Binder positions and their chemistry at the N-terminal domain of an actinomycete pyridoxamine 5'-phosphate oxidase-like protein

A tyrosine on a loop of the target drew more of the binder's residues than any other at this site. The target was a pyridoxamine 5'-phosphate oxidase N-terminal domain-containing protein from Actinomycetota, and the binder was an 86-residue minibinder. Every structure and every stability outcome reported here was computed; no binding was measured.

Target sequence: MSETPSTLSPHPFDVDTFLARPLVARVATTNASGAPTVRPVWFLWEEGVLWWITGEYAVMAQHLERDPRTAVVIDTCDLRRQEYLQVIMRGRAEVVPFDPALATRKLRRYLGEDESTWHPDFRHYADDARLVRLVPERTVVKDLSKALP
Starting binder sequence: GFKLPDSMDDEEVRAELRKLARKEIRKAAKERKKDGDDDDDDDDELYEKAYKAALKKVKKVSPNPKDDEKVKDVFIVIRLMMDPGN

Predicted complex (target, then binder):
Amino acid sequence: MSETPSTLSPHPFDVDTFLARPLVARVATTNASGAPTVRPVWFLWEEGVLWWITGEYAVMAQHLERDPRTAVVIDTCDLRRQEYLQVIMRGRAEVVPFDPALATRKLRRYLGEDESTWHPDFRHYADDARLVRLVPERTVVKDLSKALP
Amino acid sequence: GFKLPDSMDDEEVRAELRKLARKEIRKAAKERKKDGDDDDDDDDELYEKAYKAALKKVKKVSPNPKDDEKVKDVFIVIRLMMDPGN
Repeated sequence: MSETPSTLSPHPFDVDTFLARPLVARVATTNASGAPTVRPVWFLWEEGVLWWITGEYAVMAQHLERDPRTAVVIDTCDLRRQEYLQVIMRGRAEVVPFDPALATRKLRRYLGEDESTWHPDFRHYADDARLVRLVPERTVVKDLSKALP
Repeated sequence: GFKLPDSMDDEEVRAELRKLARKEIRKAAKERKKDGDDDDDDDDELYEKAYKAALKKVKKVSPNPKDDEKVKDVFIVIRLMMDPGN
């Protein structure tokens, strides 16, 4: 705990802690005809970079090669537990070479730290797997938990 | 030809099914590119085509219904890693 960051965050909650949870990111991209598309992805948030996995063949990779502009929403809405938190990011995403160590760190957020308990197929990546790298250019953070009676 | 000899243990079967799934996905991707279907919003049709092709090949060589379920699991895991649902 002595290694906490020295800079206070102006956000209404700790974004790094929130994005460490096994949440689903909804990623918007632009298709070939210029229309918006949206896909859910598992993600890793690490050192100010949002990462997810795609494939060389994937439609999302094709969208990003044509138009790298990306919007991402990561949220919870559980009013029974008084939790309504949002992180919205915009920026330009880049398809980059695959990094198995990074991908495995992502999977631990969803499957748990003990890899021996995972379904075995999660330990085998395809040759055509790729990463998407997004450094947010704009981030909006909202805590709507206390706005409700 | 694709084969699943009875001598294979569970991990050997899974390894062969992963190879088959990857092959069928690449095949479906090449066919989509040749057909000029480049305005798709996602890869759902590609994965479904690949899954059906892989399952057909497994059914030809394995009487074990658990191998059909393993094909399904392999595709679910690929989807969860690369294009997961809710």

That tyrosine, target Tyr57, was met in the starting model by binder residues Ile25, Ala29, Arg32, Leu46, Tyr47 and Met82. Nearby, target Asp121, Asp127 and Asp128 formed an acidic patch facing the arginines of binder helix 1. Target Arg39 lay opposite binder Asp42, Asp44 and Asp83, and target Trp42 and Phe122 offered aromatic surface to helix 3. The acidic loop before helix 2 placed Asp43 against target Ala58 and Val59.

The outcome of I25Y + D43E + M81L was a predicted destabilization of the complex relative to the starting design, which remained the running best. Ile25 had rested on target Tyr57, and Tyr25 made only slight contact there. Glu43 kept Asp43's contacts with Ala58 and Val59. Leu81 kept its hydrophobic neighbors, but the backbone hydrogen bond from position 81 to Lys106 was lost. The poorer fit of Tyr25 may have contributed, though the mutant does not separate the three replacements.

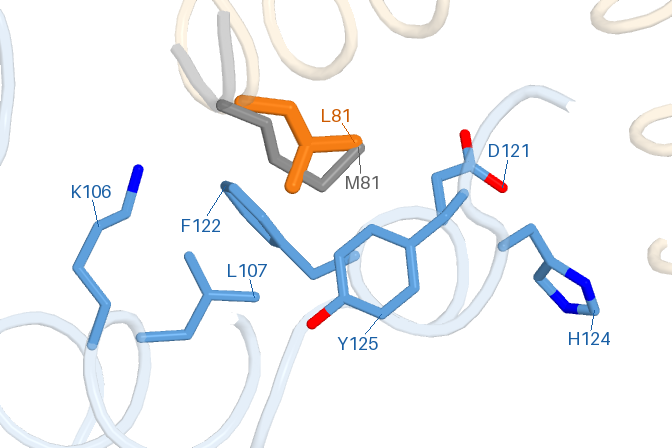
M81L in the binder, with target residues Lys106, Leu107, Phe122 and Tyr125. Each close-up shows one of several predicted models, with close polar atoms joined by dashes; the discussion ignores those that don't recur across predictions.

When R14I + D40Y + D43G was modeled, the complex was predicted to be destabilized, and the starting design stayed the running best. Arg14 had formed a salt bridge with target Asp121; Ile14 sat against Pro120 instead. Tyr40 lost a backbone hydrogen bond to His63, and Gly43 lost all steady contact. Isoleucine cannot pair with an acid, and glycine has no side chain to offer, so both losses plausibly mattered.

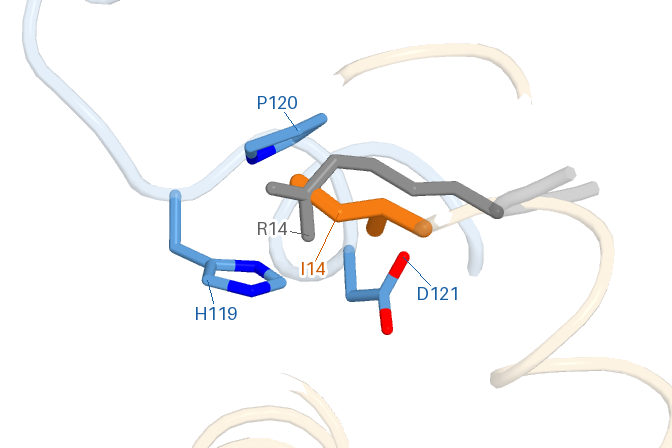
R14I in the binder, with target residues His119, Pro120 and Asp121.

Following D42Y + D83F + N86Q, the complex was predicted to be less stable than the running best, still the starting design. Asp42 and Asp83 had each formed a salt bridge with target Arg39. Tyr42 moved to Val59 and Phe83 to Ala58, while position 86 had no steady contact before or after. Removing two negative charges from around an arginine is a likely reason, with the share of each unknown.

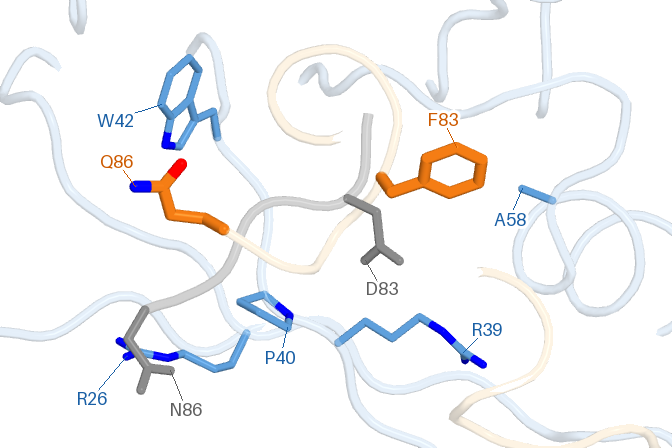
D83F and N86Q in the binder, with target residues Arg39, Pro40, Trp42 and Ala58.

The outcome of D43S, a single replacement, was a large predicted destabilization of the complex, and the starting design was retained. Asp43 had touched target Ala58 and Val59, and its side chain had hydrogen-bonded to the backbone of Val59. Ser43 made only a slight contact with Arg39, and neighboring Asp41 and Asp42 also lost contacts. Serine is shorter and uncharged, and probably could not hold this part of the loop in place.

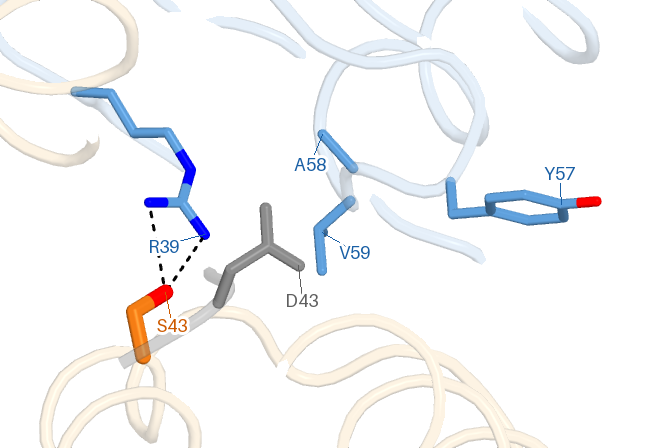
D43S in the binder, with target residues Arg39, Tyr57, Ala58 and Val59.

When I78R was modeled, the complex was predicted to be stabilized, and this mutant became the running best. Ile78, on helix 3, had made no steady contact with the target; Arg78 formed a salt bridge with Asp128. Arg22 gave up its contacts with His124 and Ala126. The likely gain was a positive charge placed beside the target's acidic patch.

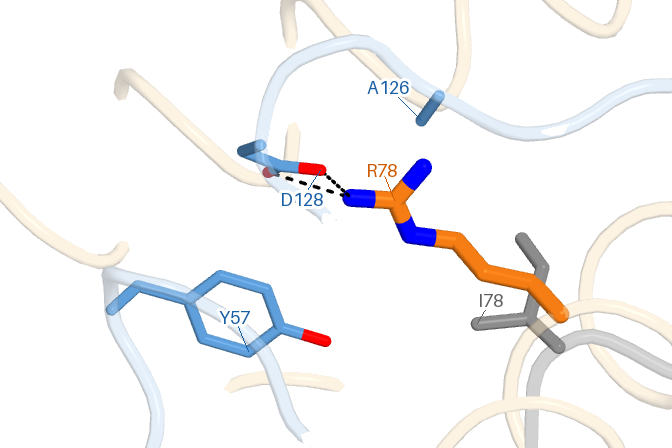
I78R in the binder, with target residues Tyr57, Ala126 and Asp128.

Following R18E, the complex was predicted to be about as stable as the running best, which kept Arg18. Arg18 had paired with target Asp121 and lain against His124. Glu18 lay against Ala126, with its negative charge near that of Asp128. A charge reversal here would be expected to cost stability, and the contacts do not clearly explain why it did not.

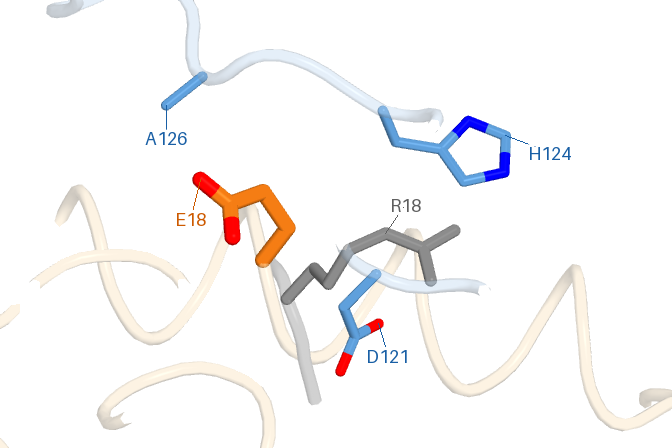
R18E in the binder, with target residues Asp121, His124 and Ala126.

The outcome of I25V was a complex predicted to be essentially unchanged in stability, and Ile25 was retained in the running best. Val25 lost the contact with target Tyr57 and only grazed Asp128. Leu46 and Tyr47 also let go of Tyr57, while Arg26 moved onto it. That new contact may have offset part of the loss from the smaller side chain.

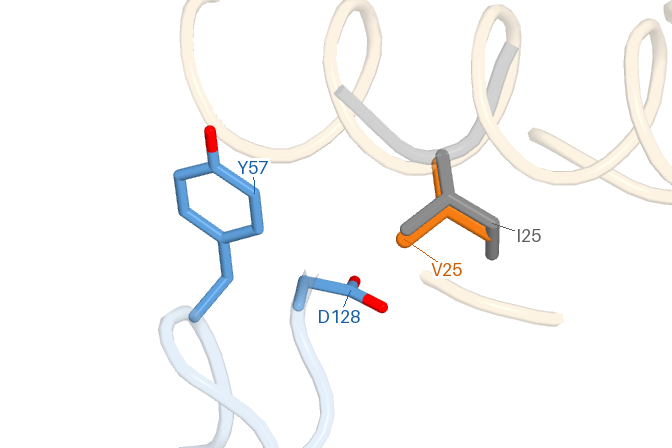
I25V in the binder, with target residues Tyr57 and Asp128.

When D42S was modeled, the predicted stability of the complex was about the same, and the running best kept Asp42. The salt bridge with target Arg39 disappeared, and Ser42 touched Val59 only slightly. Asp83 still faced Arg39, which may be why one lost charge was tolerated.

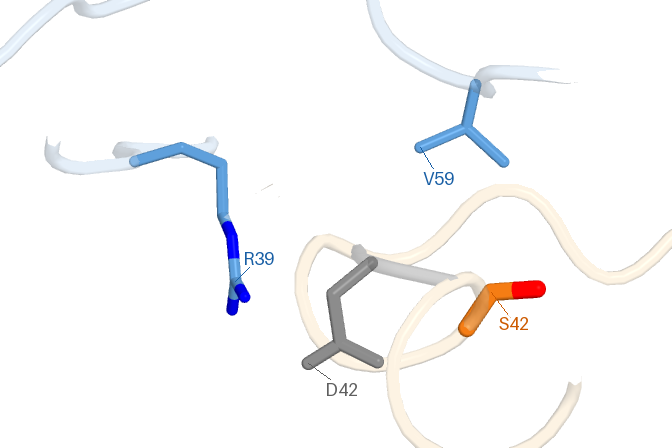
D42S in the binder, with target residues Arg39 and Val59.

Following R14Y, the complex was predicted to be less stable, so the running best kept Arg14. The salt bridge with target Asp121 gave way to a hydrogen bond and close contact between Tyr14 and His119. Tyrosine is polar and aromatic but normally uncharged, so it probably did not replace arginine's attraction to the acid.

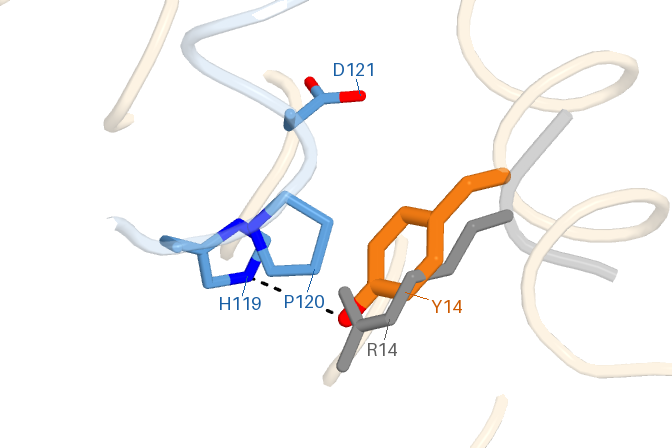
R14Y in the binder, with target residues His119, Pro120 and Asp121.

The outcome of Y47I + D73S + V74K was a large predicted destabilization of the complex, and the running best stood. Tyr47 had hydrogen-bonded to target Tyr57 and lain against it; Ile47 had no steady contact. Ser73 and Lys74 also lacked steady contacts, where Asp73 and Val74 had made slight ones. The whole binder shifted on the target, and Arg78 lost its salt bridge with Asp128. Loss of the Tyr47 contacts had been tolerated in the I25V mutant, so it is not a sufficient explanation, and the three replacements cannot be separated.

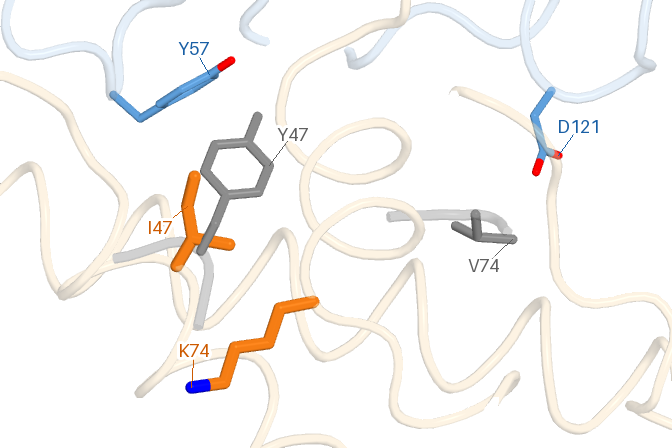
Y47I and V74K in the binder, with target residues Tyr57 and Asp121.

When R18N + D42Q + G85Q was modeled, the complex was predicted to be about equally stable, and none of the three was adopted into the running best. Asn18 exchanged arginine's salt bridge with target Asp121 for a hydrogen bond and stayed against His124. Gln42 lost the salt bridge with Arg39, and Gln85 lost slight contacts with Arg39 and Pro40. Asparagine's polar side chain may have partly stood in for arginine.

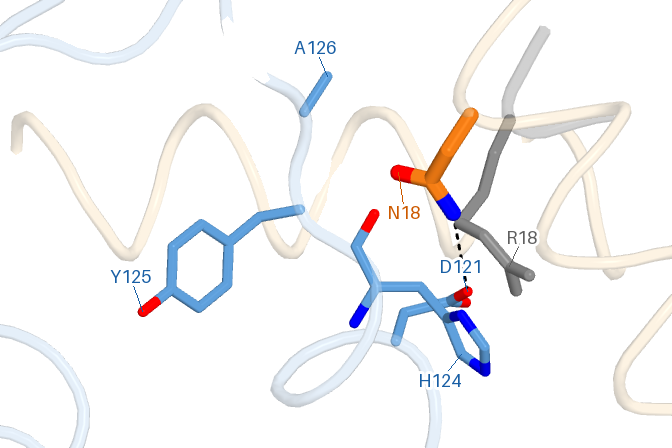
R18N in the binder, with target residues Asp121, His124, Tyr125 and Ala126.

Following R22Q + M82Y + P84G, the complex was predicted to be more stable, and all three replacements were carried forward into a new running best. Gln22 gave up a salt bridge with target Asp127 and lay against Ala126. Tyr82 kept Met82's contacts with Thr54 and Ala129 and added Ile53 and Gly55. Gly84 only brushed Val41 and Trp42, which Pro84 had contacted more fully. The broader surface of Tyr82 is the likeliest source of the gain, but no mutant isolated it.

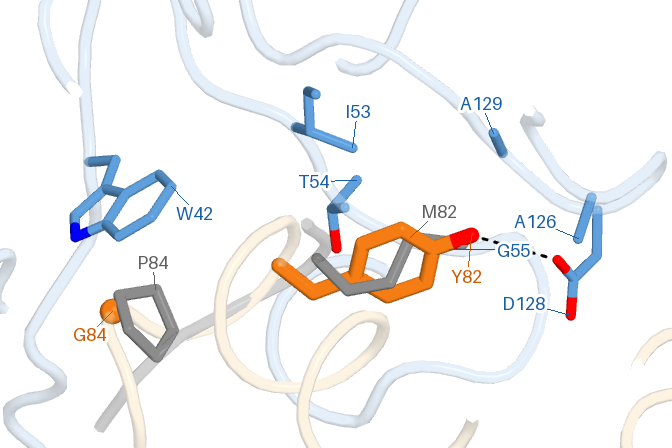
M82Y and P84G in the binder, with target residues Trp42, Ile53, Thr54, Gly55 and Ala129.

The outcome of D73E was no appreciable predicted change in the complex, and the running best kept Asp73. Both acids hydrogen-bonded to target His119 and lay against it. Glutamate no longer sat close to the like charge of Asp121, but Arg18 lost its hydrogen bond to His124. The shared acidic group probably accounts for the similar result.

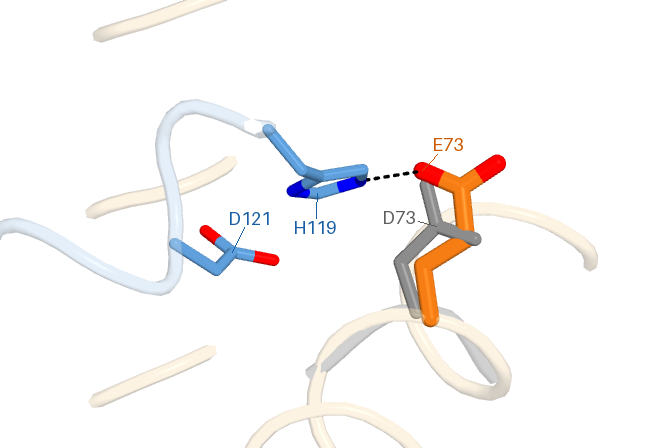
D73E in the binder, with target residues His119 and Asp121.

When E69K was modeled, the predicted stability of the complex was about the same, and Glu69 stayed in the running best. Neither side chain had a steady contact with the target. The Arg14 salt bridge with Asp121 was absent from this model, yet the predicted outcome hardly moved. Distance from the interface probably explains the small effect.

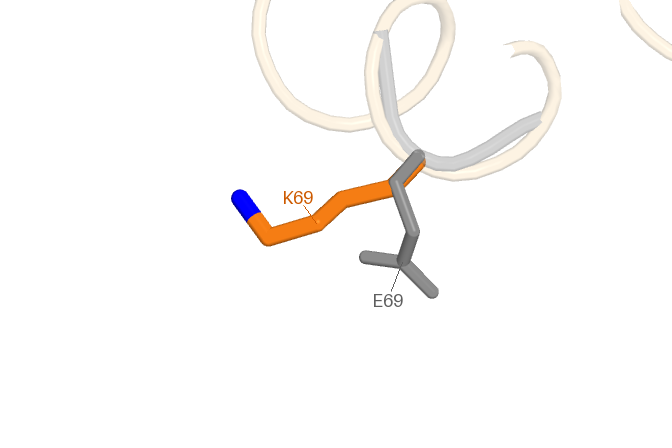
E69K in the binder, with no target residue close enough to be drawn.

Following D38E, the complex was predicted to be about equally stable, and the running best kept Asp38. Asp38 had rested against target Ala32; the longer Glu38 formed a salt bridge with Arg66 instead. One contact may simply have offset the other.

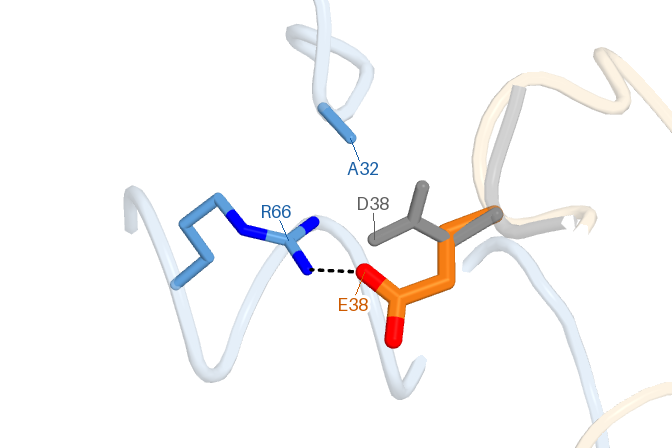
D38E in the binder, with target residues Ala32 and Arg66.

The outcome of V74A was a complex predicted to be essentially unchanged, and Val74 was retained. Val74 had only grazed target Asp121, whereas position 74 made a backbone hydrogen bond to it in the mutant. Arg14 turned from Asp121 to His119. With little side-chain contact at the outset, trimming valine probably had little to remove.

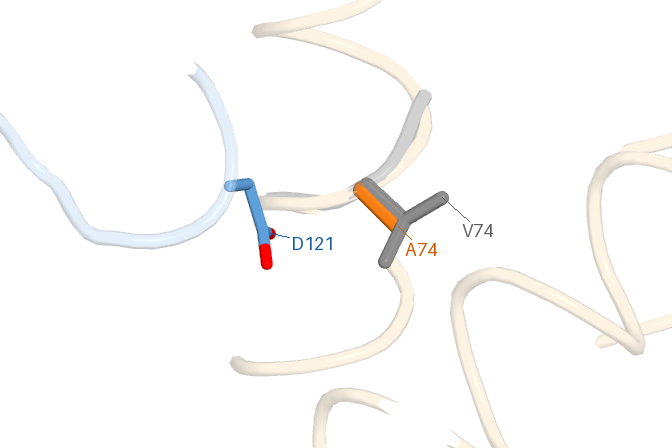
V74A in the binder, with target residue Asp121.

The best design overall was therefore the starting binder with I78R + R22Q + M82Y + P84G, predicted to be far more stable in complex than the start.

Final binder sequence: GFKLPDSMDDEEVRAELRKLAQKEIRKAAKERKKDGDDDDDDDDELYEKAYKAALKKVKKVSPNPKDDEKVKDVFIVRRLMYDGGN

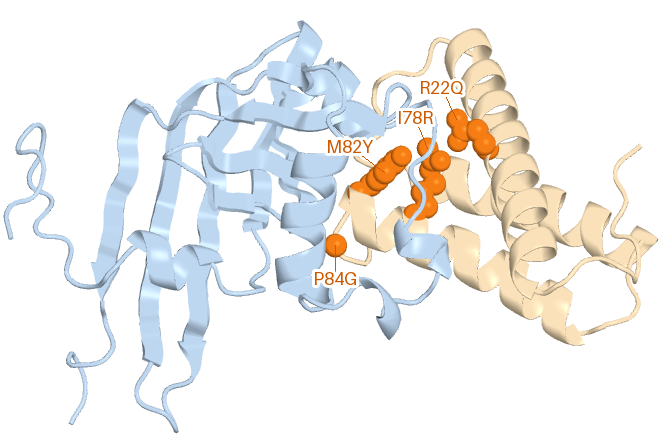
The whole final complex, with the target in pale blue, the binder in pale orange and the side chains that differ from the start as orange spheres.

The predictions favor a binder that answers this target's charges while covering its aromatic and hydrophobic surface. Asp43 had the clearest support: serine alone was predicted to be far worse, and mutants carrying glycine or glutamate there also fell behind, though alongside other replacements. Arginine suited position 78, facing Asp128, and was favored over tyrosine at position 14, near Asp121, although that salt bridge itself came and went without clear cost. Position 18 was more tolerant, accepting glutamate alone and asparagine in combination. Near Arg39, Asp42 could be replaced by serine, but losing Asp42 and Asp83 together accompanied a worse prediction. On helix 3, Leu80 and Met81 covered Trp42, Leu107 and Phe122, and a broad aromatic at position 82 appeared favorable beside Ile53, Thr54, Gly55 and Ala129, pending a test of that replacement alone. The predictions advise against shortening Asp43, exchanging Arg14 for an uncharged side chain, or replacing Tyr47, Asp73 and Val74 together.